Sequential mutations in a nanobody against a STAS/SEC14 domain-containing protein

The target is a STAS/SEC14 domain-containing protein from an unclassified Luteimonas, and the sequence shown may be one domain of it.

Target sequence: MFNVIRVAPDRVDVEIGGRFDREAMAGLIDAFVEAADGIEGGTMLYRVRDVDLPTFGAVAVEFSRLPALLRAVRRFDRIAVIADALWIRSLAELEGLLMPGVEVRGFTPECAGDGQAWLRAR

Starting nanobody, with residues numbered sequentially along the chain: QVQLVESGGGLVQAGGSLRLSCAASGSNFRILTVGWYRQAPGKQREVVATSSRHGILQYADSVKGRFTISRDNDKNTVDLQMNNLKPEDTADYYCRALVITSSGRYNVYWGQGTQVTVSS

Here is the predicted structure of the unmutated complex.
């Protein structure tokens, strides 16, 4: 499942969790691209909760969606990733280092308030 | 919540026409991207036609020139006019809509499907 909310003209909140298959990934990408439309220099809170990956390959991103996804991500200056798993936070921060102009920081769910404060401080 | 209900499916002879309709119901929502998908027995679901929120239409190569998608944002409906139908068009047809609610939430909804059978 996913939840995408444009909570302000320059802010998008995303949540994923539960069973997350190929159709959920396609829906998430489509929703995110639409929510990011028209944003320049925005912020994003990206929350990962108890994600269940049913089988290997179930989370593959369709190649045709990748260009639009990457263009949408570049509309943001800061992305706070809220996740329990260290490897998710570490991977997100590594991906952020590869994208000029986008800062990505990971936070535990207990520190989500710090993540929100960091987004507001930009 | 938003519900999508398809109608207009049925049995038709090859070369015939059908018009599918998808009606979206619910409170305080707007349809952004909407389209028709189909799934033939034993195959993966595939896109047939889509309409972006900016009015950009896209069609699968296999239906281009025969099918026409149209939408009415005031009535929250999206139709698929299918002309010159072929047996290969036999499938379950599904409406898919990306919507935004008044709370700013983006959601994808699917209809229950309507069966189209094209006999030779």
């Amino acid at each position: 499942m996913f939840n995408v909310i444009r909570v302000a003209p320059d802010r998008v909140d995303v949540e994923i969790g539960g069973r997350f298959d190929r159709e959920a990934m396609a829906g998430l990408i489509d929703a995110f691209v639409e929510a990011a439309d028209g944003i320049e220099g925005g912020t994003m809170l990206y929350r990962v909760r108890d994600v269940d990956l049913p089988t290997f390959g179930a989370v593959a991103v369709e190649f045709s969606r990748l260009p639009a996804l990457l263009r949408a991500v570049r509309r943001f200056d800061r992305i706070a990733v809220i996740a329990d798993a260290l490897w998710i936070r570490s991977l997100a921060e590594l991906e952020g280092l590869l994208m000029p102009g986008v800062e990505v920081r990971g936070f535990t769910p207990e520190c989500a308030g710090d993540g929100q404060a960091w987004l507001r401080a930009r | 919540q938003v519900q999508l209900v398809e109608s207009g499916g049925g049995l038709v002879q090859a070369g015939g026409s059908l018009r599918l309709s998808c009606a979206a119901s619910g409170s305080n929502f707007r349809i952004l991207t909407v389209g028709w998908y189909r799934q033939a027995p034993g195959k993966q679901r595939e896109v047939v036609a889509t309409s972006s929120r900016h009015g950009i239409l896209q069609y699968a190569d296999s239906v281009k020139g025969r099918f026409t998608i149209s939408r009415d944002n005031d009535k929250n409906t999206v139709d698929l006019q299918m002309n010159n139908l072929k047996p290969e068009d036999t499938a379950d047809y599904y409406c898919r809509a990306l919507v935004i609610t008044s709370s700013g939430r983006y959601n994808v909804y699917w209809g229950q499907g309507t069966q189209v059978t094209v006999s030779s």

All structures and binding outcomes described here are computed predictions, not measurements.

The first variant combines three mutations in CDR3 of the binder: Leu98 to Phe, Gly104 to Lys and Tyr106 to Leu. It underperforms the starting design in silico by a wide margin, so the start remains the baseline. In the baseline, Leu98 lies against Ala31 and Glu34 of a target helix, Gly104 makes a backbone-to-backbone hydrogen bond with target Arg6, and Tyr106 makes another with Val4 while covering Val4, Arg6, Ala31, Glu34 and Ala35. The variant has no reliable predicted pose. Lys104 would bring positive charge near Arg6, a plausible handicap, but the three changes cannot be separated.

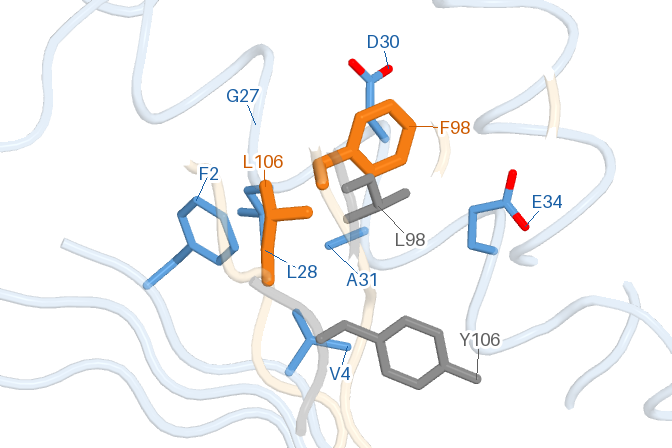
Close-up of Tyr106 to Leu and Leu98 to Phe laid onto the earlier design's pose, with the old side chains gray, the new ones orange and target residues, including Val4, Ala31 and Glu34, blue. In every panel, a dashed line is a polar contact in that particular model; the description keeps to bonds found in a majority of the models.

The next variant pairs Arg53 to Leu in CDR2 with Leu98 to Arg in CDR3. Predicted affinity falls sharply, and the baseline is unchanged. Arg53 forms salt bridges with target Glu34 and Asp37, while Leu98 rests on Ala31 and Glu34. With both replaced, the model finds no dependable placement. Leucine cannot pair with the two acids, which probably contributes, although the share owed to each mutation is unknown.

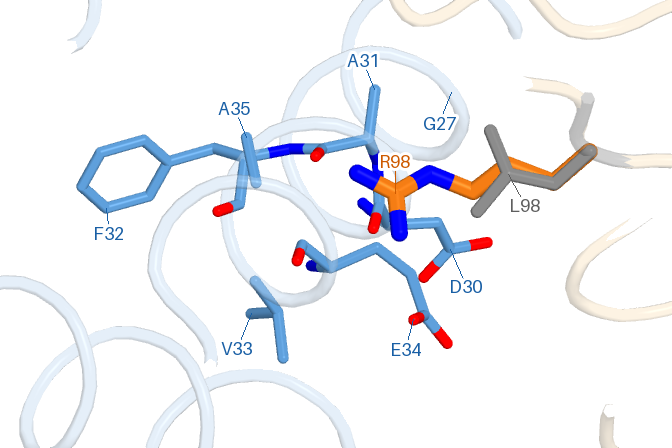
Close-up of Leu98 to Arg laid onto the earlier design's pose, with target residues including Asp30, Ala31 and Glu34.

Thr33 to Asn, in CDR1, is a single mutation. The variant outperforms the baseline in silico and replaces it. Both residues hydrogen-bond to target Glu34, so the listed contact is the same before and after. Asparagine's larger polar side chain may suit this acidic neighbor better, but the contacts alone do not explain the gain.

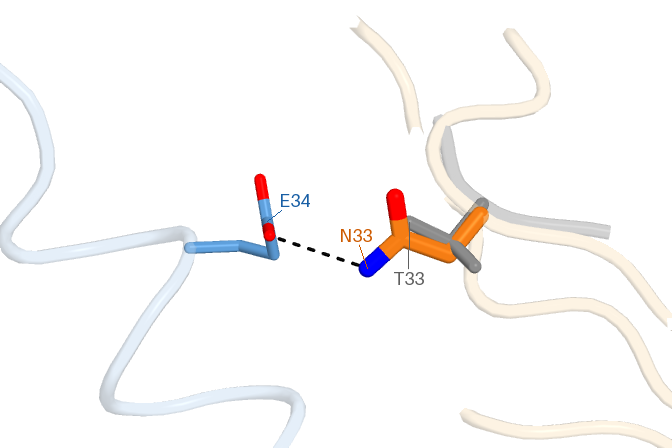
Close-up of Thr33 to Asn, with target residue Glu34.

In CDR2, Ser52 to Asp is tested alone. The mutation is expected to help, and Asp52 joins the baseline. Neither serine nor aspartate holds a steady contact with the target, so the predicted interface offers no direct reason for the improvement.

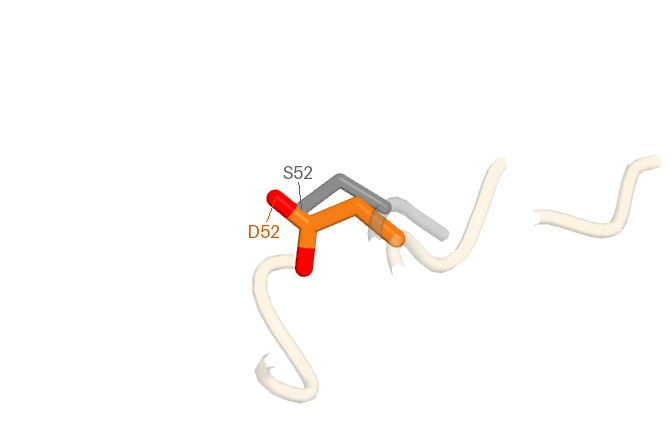
Close-up of Ser52 to Asp, where no target residue is close enough to be drawn.

Three CDR3 mutations come together next: Arg96 to Tyr, Leu98 to Arg and Tyr106 to Val. The combination is expected to hurt binding badly, and the baseline stands. Arg96 forms a salt bridge with target Asp30, despite sitting close to the like-charged Arg65. Leu98 covers Ala31 and Glu34, and Tyr106 covers Val4, Ala31, Glu34 and Ala35 in addition to its backbone bond with Val4. None of these contacts can be confirmed in the variant, whose pose is unreliable. Tyrosine lacks the positive charge that pairs with Asp30, a likely but unisolated part of the loss.

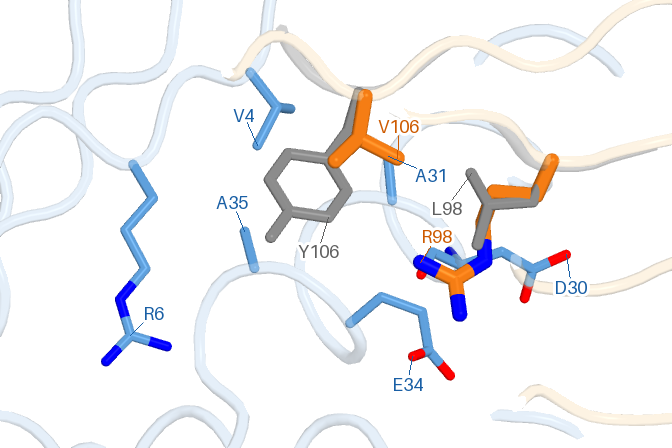
Close-up of Tyr106 to Val and Leu98 to Arg laid onto the earlier design's pose, with target residues including Val4, Asp30 and Glu34.

Another variant joins His54 to Tyr in CDR2 with Gly104 to Asp in CDR3. Predicted affinity rises, and both mutations enter the baseline. His54 has no steady target contact, whereas Tyr54 hydrogen-bonds to target Asp37. At position 104, the backbone-to-backbone hydrogen bond with Arg6 survives the change. The new polar contact and the acid placed near a basic residue are both chemically favorable, but the result does not show which matters more.

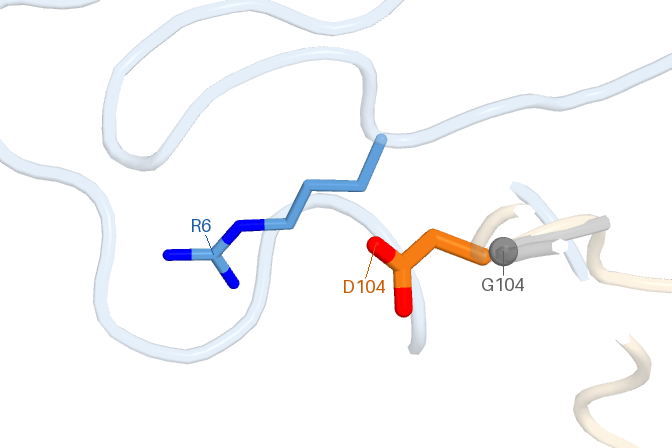
Close-up of Gly104 to Asp, with target residue Arg6.

Arg105 to Ile, in CDR3, is a single mutation. It leaves predicted affinity essentially level, so Arg105 is kept. Arginine hydrogen-bonds to target Asn3 and lies along Ile5; isoleucine loses the hydrogen bond but still covers Ile5. A good apolar match with Ile5 may offset the lost polar contact.

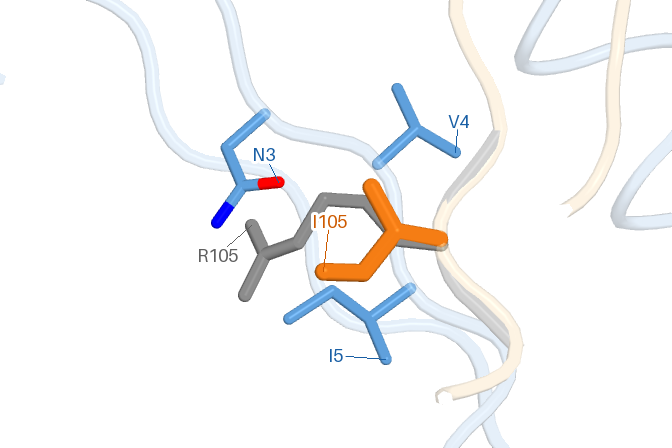
Close-up of Arg105 to Ile, with target residues Asn3, Val4 and Ile5.

Two neighboring positions in CDR3 change in the next variant: Asp104 to Tyr and Tyr106 to Gln. It falls far short of the baseline in silico and is not carried forward. Before the change, Asp104 and Tyr106 make backbone-to-backbone hydrogen bonds with Arg6 and Val4 of the target, and the Tyr106 ring also covers Val4, Ala31, Glu34 and Ala35. Afterward the predicted pose is too uncertain to read. Glutamine has no aromatic ring to fill that surface, which may be part of the problem, but Asp104 changes too.

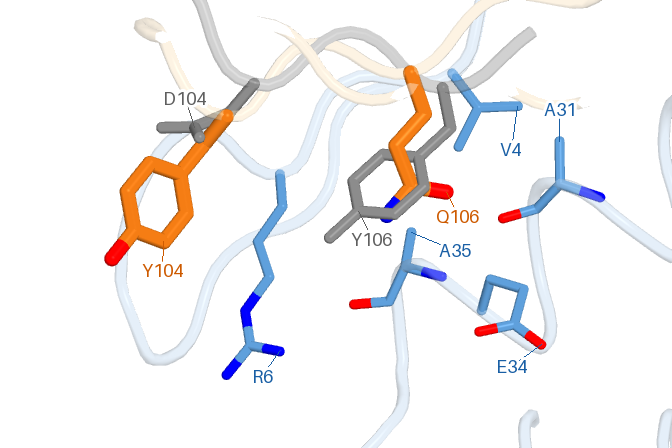
Close-up of Tyr106 to Gln and Asp104 to Tyr, with target residues including Val4, Arg6 and Ala31.

Leu98 to Ala tests one CDR3 side chain by itself. Predicted affinity drops steeply, and Leu98 stays. In the current baseline this leucine lies against target Asp30 and Glu34; with alanine, the model no longer gives a trustworthy pose. Since nothing else changes, the loss belongs to this position. Alanine is probably too small to cover the same patch of helix.

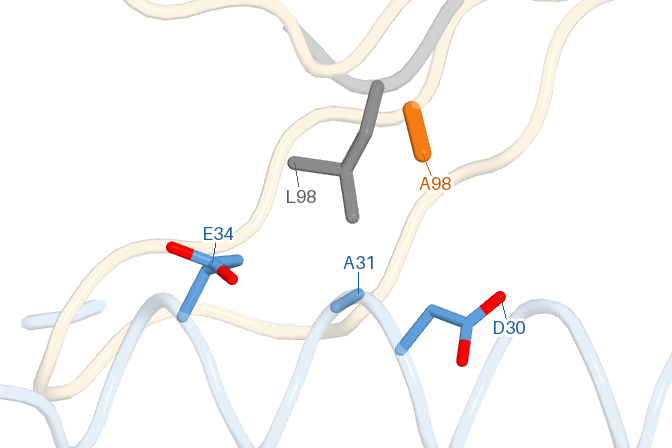
Close-up of Leu98 to Ala laid onto the earlier design's pose, with target residues Asp30, Ala31 and Glu34.

A wider combination follows: Asp52 to Ser in CDR2, with Arg105 to Gln and Val108 to Leu in CDR3. It is expected to hurt severely, so all three baseline residues remain. Asp52 has no steady contact, Arg105 bonds to target Asn3 and covers Ile5, and Val108 sits against Gly27. No reliable pose emerges for the variant. The larger leucine may crowd the surface at Gly27, but this remains a guess because the mutations are not tested separately.

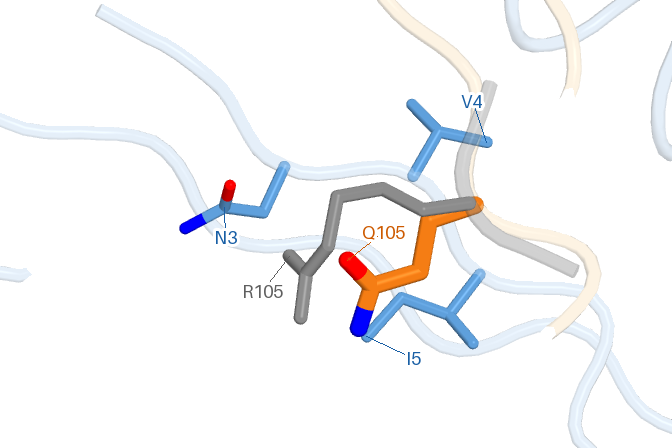
Close-up of Arg105 to Gln laid onto the earlier design's pose, with target residues Asn3, Val4 and Ile5.

The following variant changes one residue in each CDR: Asn28 to Ser, Asp52 to Asn and Ile100 to Val. It outperforms the baseline in silico, and all three mutations are adopted. None of the positions steadily touches the target before or after. The one recorded gain is elsewhere, where the binder's unchanged Asn107 now rests on target Phe2. How the mutations lead to this, and which of them matters, is unclear.

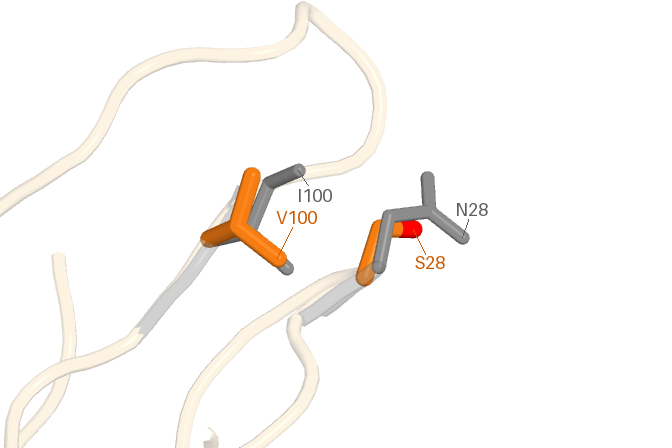
Close-up of Asn28 to Ser and Ile100 to Val, where no target residue is close enough to be drawn.

Asn33 to Lys in CDR1 is combined with Leu98 to Arg in CDR3. The pair underperforms heavily in silico, leaving the baseline as it is. Asn33 hydrogen-bonds to target Glu34, and Leu98 covers Asp30 and Glu34. The variant puts two positive charges near these acids, yet yields no reliable pose. Nearby opposite charge evidently does not make up for what is lost, perhaps because arginine replaces an apolar contact at position 98.

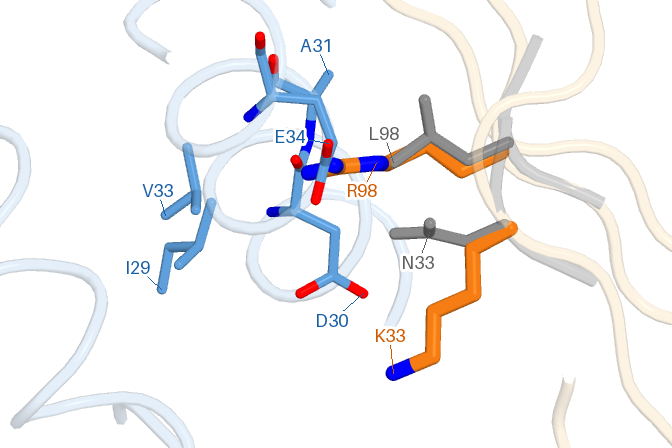
Close-up of Leu98 to Arg and Asn33 to Lys laid onto the earlier design's pose, with target residues including Asp30 and Glu34.

Arg96 to Asn isolates a charged position in CDR3. Predicted affinity falls by a large amount, and Arg96 is retained. Arginine's salt bridge with target Asp30 disappears, and Asn96 makes no steady contact in its place. The binder's Arg53 also stops resting on Asp37. Asparagine is shorter and uncharged, so it probably cannot replace the pairing with Asp30.

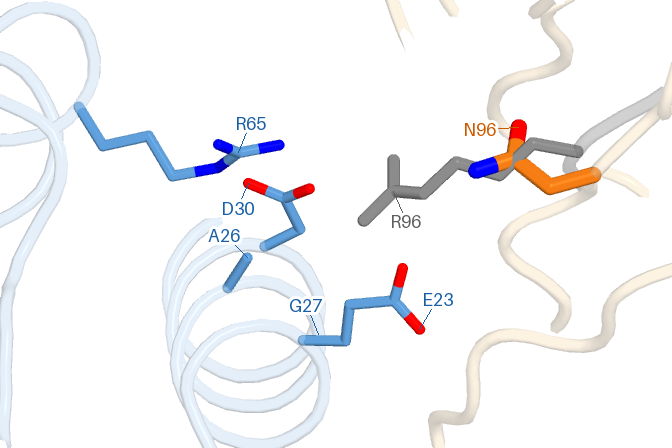
Close-up of Arg96 to Asn, with target residues including Glu23, Asp30 and Arg65.

Tyr106 to Leu, also in CDR3, is now tested alone. The mutation is expected to hurt strongly and is not kept. Leu106 preserves the backbone-to-backbone hydrogen bond with target Val4, but its side chain covers only Ala35, giving up Val4, Ala31 and Glu34. Contacts from Arg53 to Asp37, Leu98 to Asp30 and Asn107 to Phe2 also vanish. The backbone bond is therefore not enough; the broad tyrosine ring likely supplies coverage that leucine cannot.

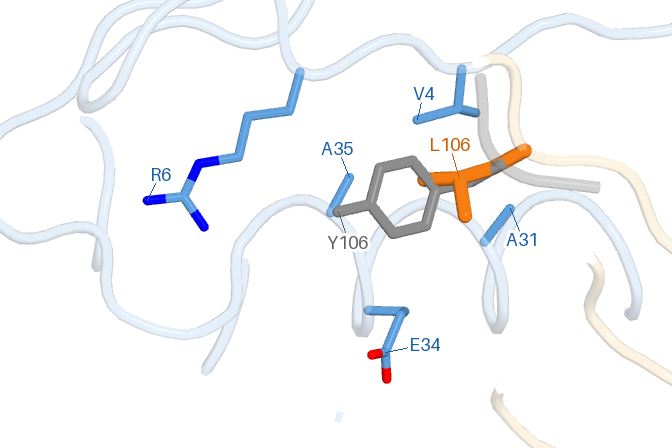
Close-up of Tyr106 to Leu, with target residues including Val4, Ala31, Glu34 and Ala35.

One variant carries Arg53 to Ser in CDR2 along with Arg96 to Val and Leu98 to Phe in CDR3. It ranks far below the baseline in silico, which does not change. Arg53 pairs with target Glu34 and Asp37 and hydrogen-bonds to the backbone of Glu34, Arg96 pairs with Asp30, and Leu98 covers Asp30 and Glu34. The variant's pose is unreliable. Removing two positive charges from an acidic surface is a likely cause, though the effect of phenylalanine cannot be separated out.

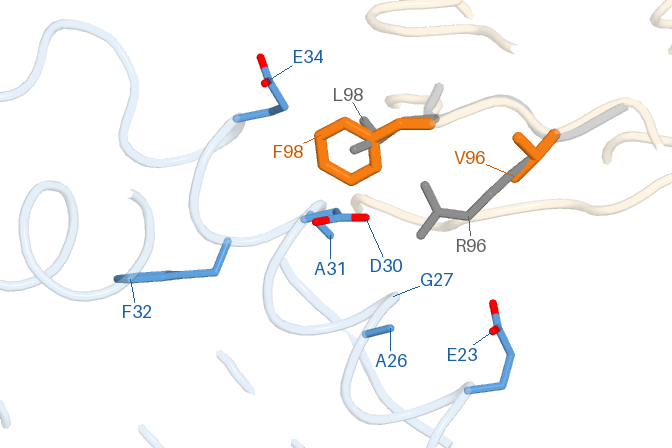
Close-up of Leu98 to Phe and Arg96 to Val laid onto the earlier design's pose, with target residues including Asp30, Ala31 and Glu34.

Ser103 to Arg, in CDR3, is a single mutation. Predicted affinity is practically unchanged, and Ser103 stays in the baseline. Serine and arginine alike make only marginal contact with target Ile5, which fits the flat result: the added size and charge find little to engage.

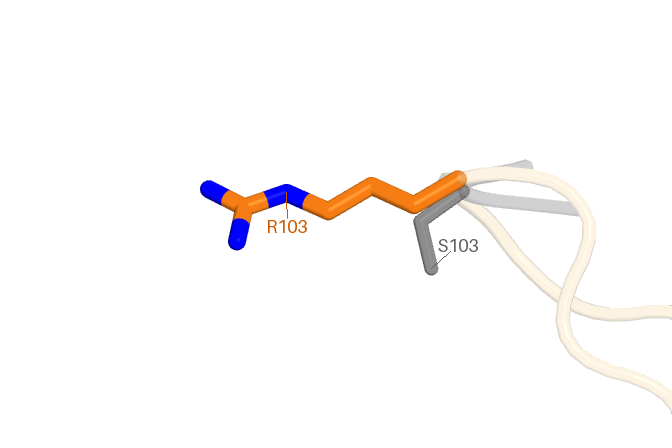
Close-up of Ser103 to Arg, where no target residue is close enough to be drawn.

The best design overall is thus the baseline set by the variant with Asn28 to Ser, Asp52 to Asn and Ile100 to Val. Relative to the start it carries Ser28, Asn33, Asn52, Tyr54, Val100 and Asp104, and its predicted affinity is far better.

Final nanobody: QVQLVESGGGLVQAGGSLRLSCAASGSSFRILNVGWYRQAPGKQREVVATSNRYGILQYADSVKGRFTISRDNDKNTVDLQMNNLKPEDTADYYCRALVVTSSDRYNVYWGQGTQVTVSS

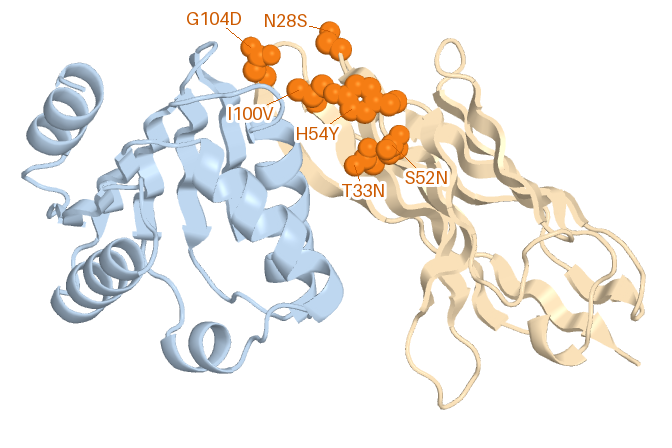
The whole final complex, with the target pale blue, the binder pale orange and the side chains that differ from the start shown as orange spheres.

For this target, the predictions favor a binder that meets the acidic helix with both positive charge and well-fitted apolar or aromatic surface. Position 96 needs arginine opposite Asp30, since asparagine alone brings a large predicted loss. Arg53, facing Glu34 and Asp37, looks valuable for the same reason, but it is replaced only in combinations. Position 98 favors leucine: alanine alone is much worse, and phenylalanine and arginine appear only in failing combinations. Position 106 favors tyrosine, whose ring covers Val4, Ala31, Glu34 and Ala35; leucine keeps the backbone bond and still loses heavily. Asparagine at 33 is a modelled improvement over threonine beside Glu34. Tyr54 and Asp104 are favored as a pair, without separate proof for either. Position 105 tolerates arginine or isoleucine against Ile5, and position 103 has little influence. Position 52 affects the prediction without touching the target, so its preference remains unexplained. The changes to avoid are those that remove the charge at 96, shrink the side chain at 98 or give up the aromatic ring at 106.